Changes in a nanobody against a DUF4398 domain-containing protein

The target is a DUF4398 domain-containing protein from unclassified Deltaproteobacteria.

Target sequence: MSVEGHRPFHVYWGGALLVVLLLSCTTQRETARGPAGPSTPEEQVAAVKEAVEKAIVAETWPRAEAGLDALRLIEPDVDAHQTRLRWVKRRRAVAEVFQEVEGLLESGAWLAARTRLETLKDRELDPEDEVERERLLLRVEEVKAPEW

Starting nanobody, with both chains numbered sequentially as shown: QVQLVESGGGSVQAGGSLRLSCAASGNTFRRFSMGWFRQGPGKEREGVASINTIDGTTYYTDSVKGRFTISQDNAKNTIYLQMNSLKPEDTAMYFCAGERGSFWGPLSPSDADYWGRGTQVTVSS

A model of the two together, with the target as the first chain:
């Protein structure tokens, strides 16, 4: 059975062309990629890099992760791709914890929210995630003791 | 809002060394590249060195390679520029800059989102 979405693209090293790029970093239907013909390998790499940058700025971590997986296959000699992939995976995992905590706090489950946030206590977080963790810890206290 | 504050500038004789620091404050924005630019008297601003803060990759302009070293301390949100073997030609106002979007190469001045106020470096003969 196919491991769907798992193989974004790496066809251009073999010269085969257009379908794989359509599967990788965009919705599979959006483009014959405007360009009717095959892209050069350099143009394919540039397109994936642009998509990764946009995904990171928009904090759409699954897209960023998929694009970096593709870059590791296309440019296996670039060690930075693996370092950036690890960073994206950390950001994604932390964002998922924050989303779960937001839901718990909205339902009033402050103890569960605090417990979930504590799973991040021993981790080194990116500065933006440190700020968000502190914000959520304050919300835990507000939900725990609303106004006396 | 992100603020960048440079320090460490000053006057030194040729052959000397200085270490510049740039501390970033404001935790609401992740920057992917930080770097140093300089502008000498009557000259256009030019890039000196930059670092990708995620993977540590560094870039240098040719005139400073081997003499200047950029580094970072992410725990303090700070980058440094160690300047050795200084020459009178290095005399300039040095600016720290940062950006979020240029992920794959040296920091360019047109892509920088944040700039410091600058610190003067003067190298006398």
């Amino acid at each position: 059975m196919s491991v769907e979405g798992h193989r974004p693209f790496h066809v251009y090293w073999g010269g085969a062309l257009l379908v794989v790029l359509l599967l990788s970093c965009t919705t599979q239907r959006e483009t014959a990629r405007g360009p009717a013909g095959p892209s050069t390998p350099e143009e394919q790499v540039a397109a994936v890099k642009e998509a990764v940058e946009k995904a990171i700025v928009a904090e759409t971590w699954p897209r960023a992760e998929a694009g970096l997986d593709a870059l590791r296959l296309i440019e296996p000699d670039v060690d930075a791709h693996q370092t950036r992939l690890r960073w994206v995976k950390r950001r994604r995992a932390v964002a998922e914890v924050f989303q779960e905590v937001e839901g718990l706090l909205e339902s009033g489950a402050w103890l569960a929210a605090r417990t979930r946030l504590e799973t991040l206590k021993d981790r080194e977080l990116d500065p933006e995630d440190e700020v968000e963790r502190e914000r959520l810890l304050l919300r835990v206290e507000e939900v725990k003791a609303p106004e006396w | 809002q992100v603020q960048l504050v440079e320090s460490g500038g000053g006057s030194v004789q040729a052959g000397g060394s200085l270490r510049l620091s740039c501390a970033a404050s404001g935790n609401t924005f992740r920057r992917f590249s930080m770097g140093w630019f300089r502008q000498g008297p009557g000259k256009e601003r030019e890039g000196v060195a930059s670092i990708n803060t995620i993977d540590g990759t560094t870039y240098y302009t040719d005139s400073v390679k081997g003499r200047f070293t950029i580094s970072q301390d992410n725990a303090k949100n700070t980058i440094y520029l160690q300047m050795n073997s200084l020459k009178p030609e290095d005399t300039a106002m040095y600016f720290c800059a940062g950006e979020r979007g240029s992920f794959w190469g040296p920091l360019s001045p047109s892509d920088a989102d944040y700039w410091g106020r600058g610190t003067q470096v003067t190298v006398s003969s």

No laboratory affinity measurements support the outcomes below; they and the structures alike are computed predictions.

The first mutant carries G101R and W104F, both in CDR3, and against the starting nanobody the pair is predicted to be strongly helpful. No reliable placement on the target is modelled for the starting nanobody, so its Gly101 and Trp104 have no contacts to compare. In the mutant, Phe104 sits against the target's Lys49, Val52, Glu53, Leu68, Leu71, His81 and Arg84, and its backbone hydrogen-bonds to the target's Glu53. Arg101 only grazes the target's Glu53 and Val57. An aromatic side chain probably suits the greasy part of this surface, but the two changes arrive together and their shares cannot be separated. This mutant becomes the parent.

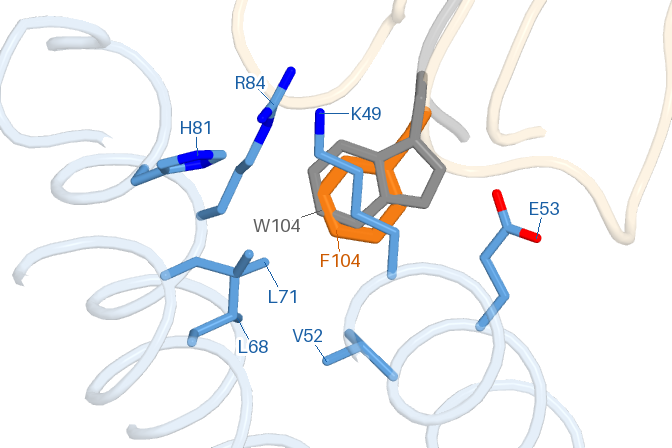
Close-up of W104F, with the old side chain gray, the new one orange and the target's Lys49, Val52, Glu53, Leu68, Leu71, His81 and Arg84 blue. In every panel, a dashed line is a polar contact in that particular model; the text follows the consensus of the predictions, so the two can differ.

Next comes D55E in CDR2, a change that is predicted to be harmful. In the parent, Asp55 lies against the target's Ala80, Thr83 and Arg84 and forms a salt bridge with that arginine. Glu55 keeps all of this in the model. The charge is the same and only the side chain is longer, so the listed contacts do not explain the loss. The parent stays as it was.

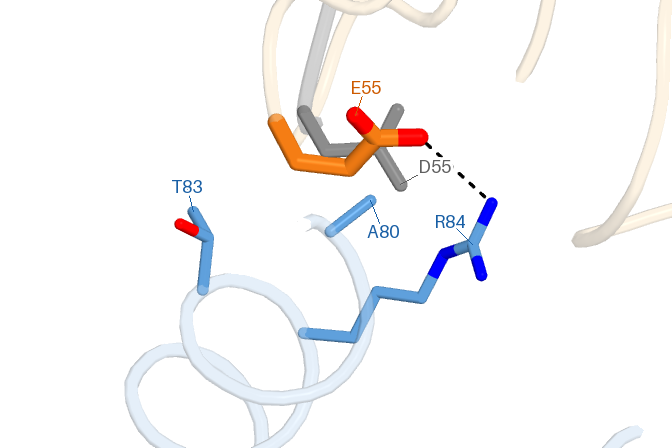
Close-up of D55E beside the target's Ala80, Thr83 and Arg84.

I54V in CDR2 and F104S in CDR3 are combined in the next mutant, and together they are predicted to be severely harmful. In the parent, Ile54 rests on the target's Trp87, while Phe104 covers its broad patch from Lys49 to Arg84. The mutant has no dependable modelled placement, so neither new residue can be assigned contacts. Serine is small and polar, and it probably cannot fill the space of a phenylalanine; what the milder valine change contributes is unknown. The parent is kept.

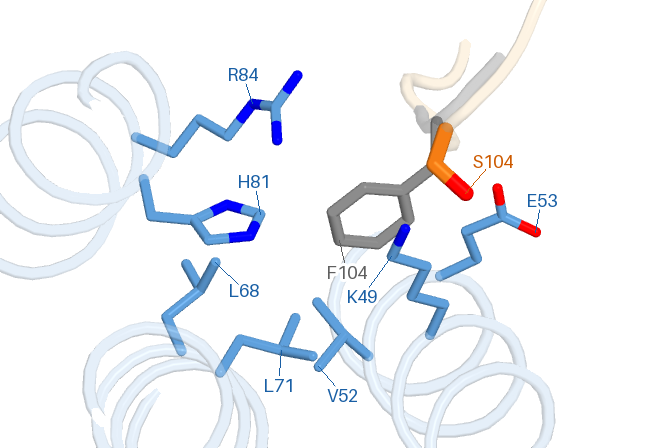
Close-up of F104S laid onto the earlier design's pose, with the target's Lys49, Val52, Glu53, Leu68, Leu71, His81 and Arg84.

Another CDR3 pair, F103Y with F104T, is also predicted to be severely harmful. The parent's Phe103 lies against the target's Glu53, Ile56, Arg84 and Trp87, and its backbone hydrogen-bonds to that glutamate. Its neighbor Phe104 covers the adjoining patch. Once more the modelled placement is lost. Tyrosine keeps the ring at 103 but adds a polar hydroxyl, whereas threonine removes the ring at 104 altogether. The loss of aromatic bulk is a likely factor, though the pair does not show which change matters more.

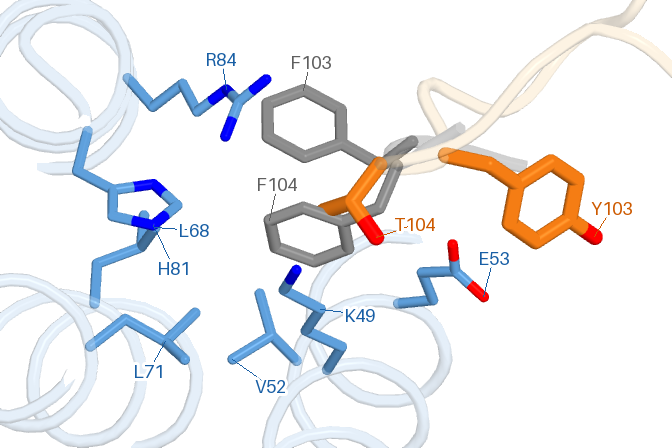
Close-up of F103Y and F104T laid onto the earlier design's pose, with the target's Lys49, Val52, Glu53, Leu68, Leu71, His81 and Arg84.

With S102H and F104D, both in CDR3, the parent again gives a mutant whose changes are predicted to be severely harmful. Ser102 has only a light contact with the target's Glu53, so the parent has less to lose there than at Phe104. The mutant has no trustworthy placement. Aspartate is small and charged, and it is probably a poor replacement for a ring lying against the target's Leu68 and Leu71. The effect of histidine at 102 cannot be read separately.

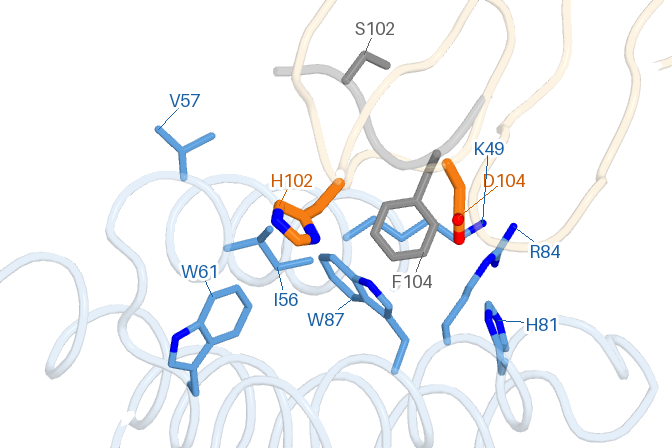
Close-up of S102H and F104D laid onto the earlier design's pose, with the target's Lys49, Ile56, Val57, Trp61, His81, Arg84 and Trp87.

The CDR1 pair R30Q and F32L is predicted to be harmless, leaving the mutant about level with the parent. Arg30 forms salt bridges with the target's Glu59 and Glu128, and its backbone hydrogen-bonds to Glu128. Gln30 gives up the charge but lies against the target's Trp87 and Glu128 and hydrogen-bonds to Arg91. Phe32 rests on the target's Ile56, while Leu32 moves to Trp87. The new contacts may make up for the old ones. With no gain predicted, the pair is not carried forward.

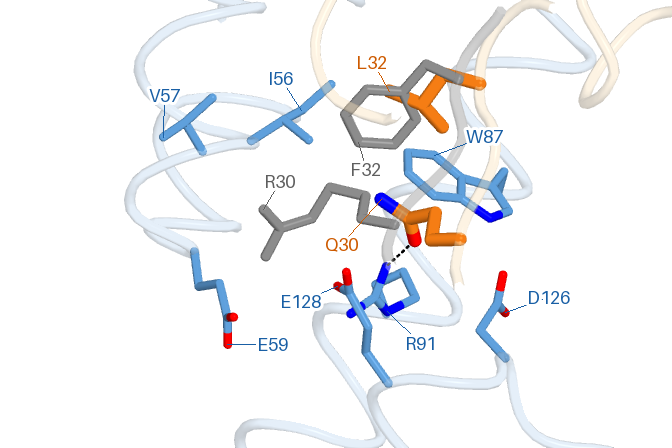
Close-up of R30Q and F32L, with the target's Ile56, Val57, Glu59, Trp87, Arg91, Asp126 and Glu128.

N27S in CDR1 is then joined to D55E, and the combination is predicted to be harmful. Asn27 has no lasting contact with the target, and Ser27 gains only a faint one with the target's Val131. Glu55 again keeps the aspartate's contacts, including the salt bridge with the target's Arg84. D55E alone is also predicted to be harmful in this parent, so the serine brings no evident rescue. The contacts still do not show why the glutamate costs anything.

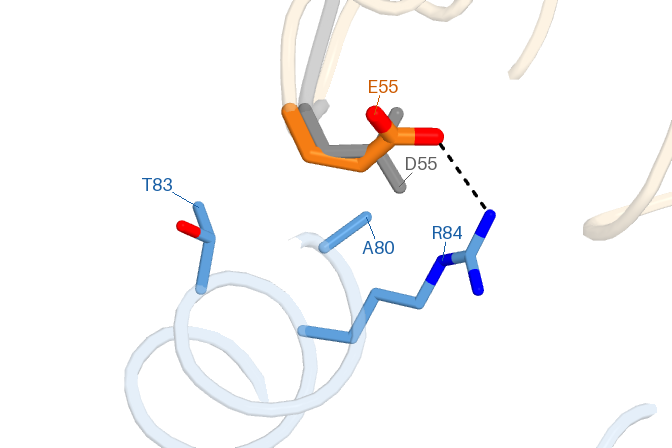
Close-up of D55E in the mutant that also carries N27S, with the target's Ala80, Thr83 and Arg84.

Pairing T28S in CDR1 with F104Y in CDR3 is predicted to be harmful. Thr28 lies against the target's Val131, whereas Ser28 has only a slight contact with Glu128. Tyr104 stays against the target's Lys49, Val52 and Arg84 but loses Glu53, Leu68, Leu71 and His81, along with the backbone hydrogen bond to Glu53. The added hydroxyl may fit poorly beside the two leucines. Both positions lose contacts, so the blame stays shared.

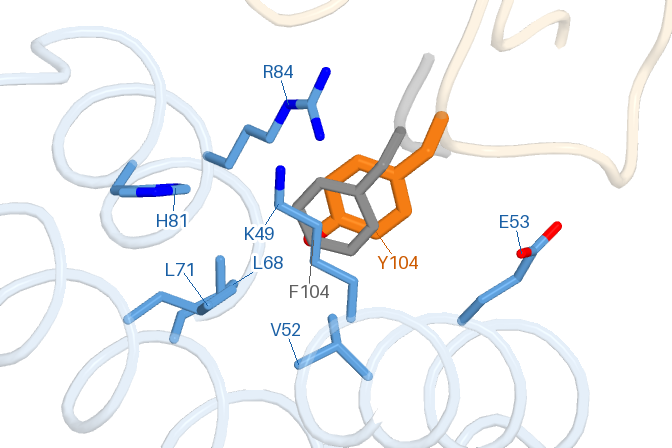
Close-up of F104Y, with the target's Lys49, Val52, Glu53, Leu68, Leu71, His81 and Arg84.

R31Y, a single change in CDR1, is predicted to be helpful. Neither Arg31 nor Tyr31 has a lasting contact with the target, so any benefit must be indirect. Elsewhere in the model, the binder's Phe29 comes to rest on the target's Glu128, Arg30 trades its salt bridge with Glu128 for one with Asp126, and Arg100 takes up a salt bridge with Glu128. These shifts accompany the gain but do not prove its cause. The Tyr31 mutant becomes the parent.

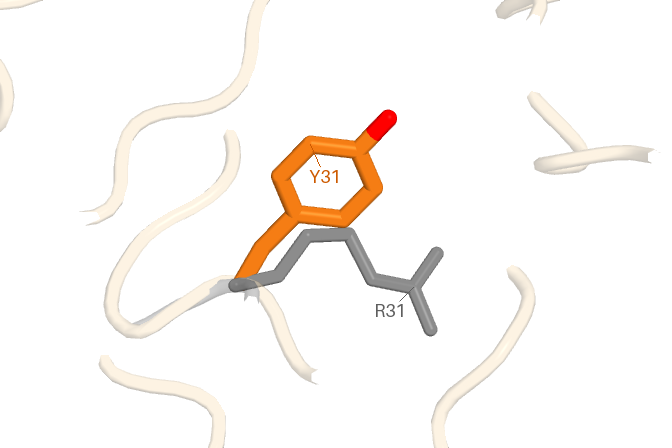
Close-up of R31Y, where no target residue is close enough to be drawn.

D55E, now tried alone in the Tyr31 parent, is predicted to be severely harmful. Asp55 still holds the target's Arg84 by a salt bridge and lies against Ala80 and Thr83. With Glu55 no reliable placement is modelled. Since the charge is unchanged, the extra length is the only difference at this position, yet why it should cost so much is not clear from the contacts.

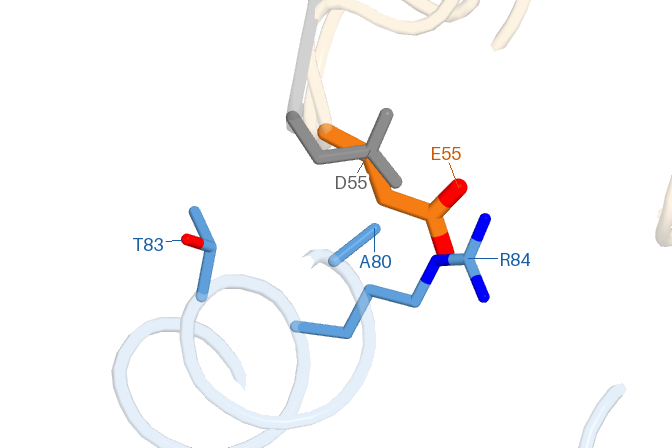
Close-up of D55E laid onto the earlier design's pose, with the target's Ala80, Thr83 and Arg84.

The next mutant joins D55E to R101G, and this pair too is predicted to be severely harmful. Besides the contacts of Asp55, the parent has Arg101 lightly touching the target's Glu53 and Val57. Glycine removes that positively charged side chain, and the mutant has no dependable placement. As D55E alone gives the same outcome in this parent, the result says little about position 101.

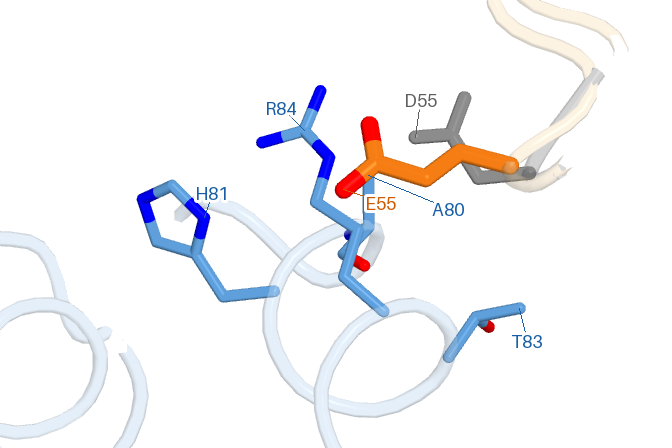
Close-up of D55E in the mutant that also carries R101G, laid onto the earlier design's pose, with the target's Ala80, His81, Thr83 and Arg84.

In CDR2, I54F and D55Q are changed together, and the mutant's changes are predicted to be severely harmful. The parent's Ile54 rests on the target's Trp87, and Asp55 forms its salt bridge with Arg84. Glutamine has no charge and cannot form that salt bridge, which is a plausible reason for the loss of a trustworthy placement. The larger phenylalanine at 54 may also contribute.

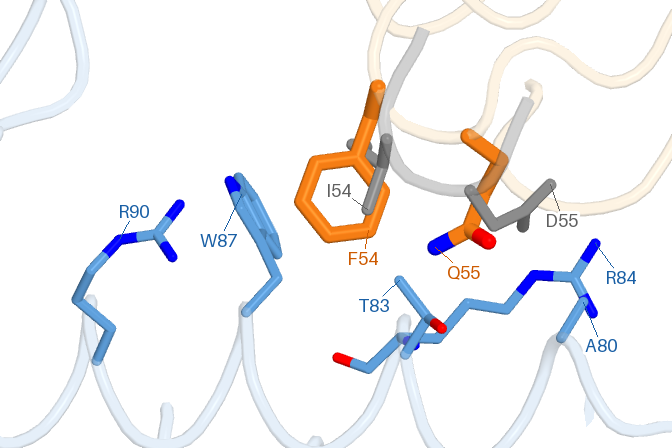
Close-up of I54F and D55Q, with the target's Ala80, Thr83, Arg84, Trp87 and Arg90.

R100I in CDR3 is a single change, and it is predicted to be severely harmful. Arg100 forms a salt bridge with the target's Glu128 in the parent. Isoleucine is uncharged and cannot replace it, and no reliable placement is modelled for the mutant. Because nothing else differs, the predicted loss belongs to this position, most likely through the missing positive charge.

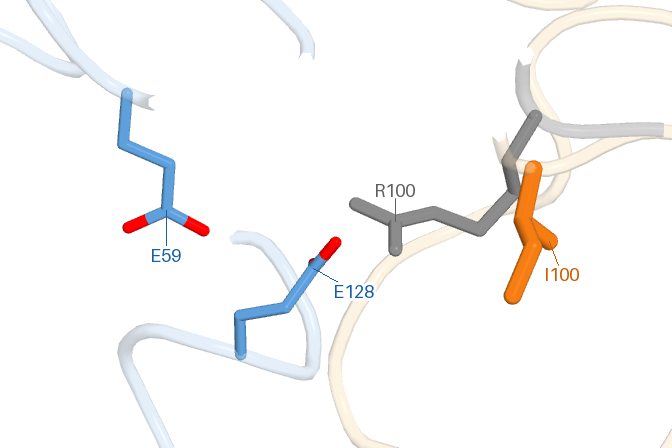
Close-up of R100I laid onto the earlier design's pose, with the target's Glu59 and Glu128.

D55E returns with E99G in CDR3, and this time the pair is predicted to be helpful. Glu55 keeps the contacts of Asp55, including the salt bridge with the target's Arg84. Neither Glu99 nor Gly99 has a lasting contact. Thr28 gains a backbone-to-backbone hydrogen bond with the target's Glu128, Arg30 reaches Pro127 and Phe32 reaches Trp87. In exchange, Ser102 loses a hydrogen bond to the target's Glu53, and Phe104 loses its contact and backbone hydrogen bond there. D55E alone is predicted to be severely harmful in this parent, so the gain depends on E99G being present. Removing a negative charge near an acidic surface may help, but E99G is not tested alone. The double mutant becomes the parent.

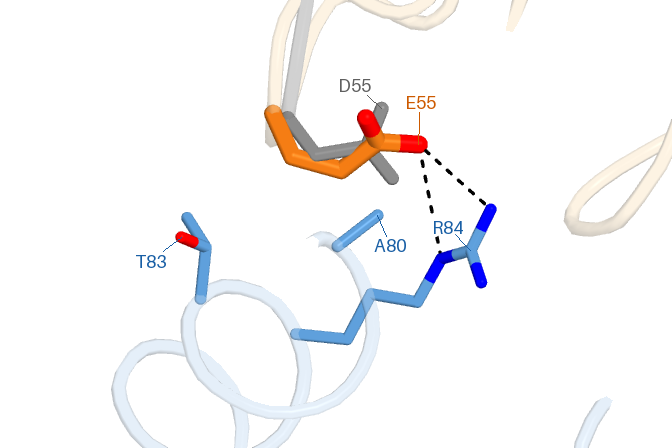
Close-up of D55E in the mutant that also carries E99G, with the target's Ala80, Thr83 and Arg84.

Y59L in CDR2 and S102Q in CDR3 form the next pair, which is predicted to be severely harmful. Tyr59 has a slight contact with the target's Arg84 that Leu59 lacks. The backbone of Ser102 hydrogen-bonds to the target's Glu53, while Gln102 only brushes it. The whole binder also settles differently: Phe103 gains Val52 and Phe104 gains Glu53, but Thr28 loses its backbone bond to Glu128, Arg30 loses Pro127 and Arg101 loses Glu53. The bulkier glutamine may disturb the loop, though the two changes are not separated. The parent stands.

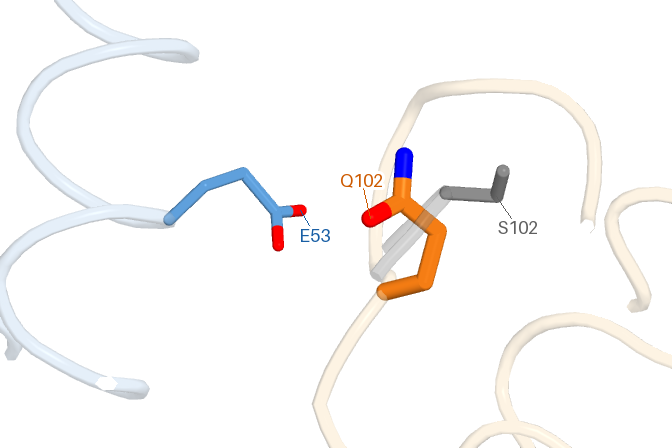
Close-up of S102Q, with the target's Glu53.

The best design overall is therefore the mutant that added D55E and E99G. It carries R31Y, D55E, E99G, G101R and W104F, and it is predicted to be a far better binder than the starting nanobody.

Final nanobody: QVQLVESGGGSVQAGGSLRLSCAASGNTFRYFSMGWFRQGPGKEREGVASINTIEGTTYYTDSVKGRFTISQDNAKNTIYLQMNSLKPEDTAMYFCAGGRRSFFGPLSPSDADYWGRGTQVTVSS

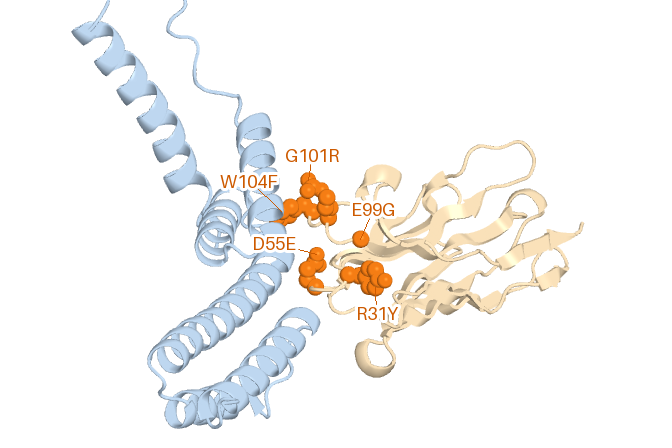
The whole final complex, with the target pale blue, the binder pale orange and the side chains that differ from the start as orange spheres.

The predictions favor a binder that offers this target aromatic bulk flanked by well-placed charges. At 104, phenylalanine is the best supported choice, set against the target's Val52, Leu68 and Leu71; serine, threonine, aspartate and tyrosine all fare worse, though always alongside another change. Phe103 covers the target's Ile56 and Trp87 and is worth keeping, although its only variant is also paired. At 100, a positive charge facing the target's Glu128 has the clearest support, because R100I is tested alone. Arg101 forms a salt bridge with the target's Glu53 in the final model, but its own value is never isolated.

Position 55 needs a negative charge for the target's Arg84. Glutamate is favored only together with Gly99, and aspartate is the safer choice without it. Ile54 suits the target's Trp87, with its variants tested only in pairs. CDR1 looks more forgiving: Arg30 and Phe32 tolerate a joint change, and Tyr31 helps without touching the target. What to avoid is small or charged residues at 104, loss of charge at 100, and, more tentatively, bulk at 102. Asp111, a negative charge near the target's Glu53, is an untested weak point.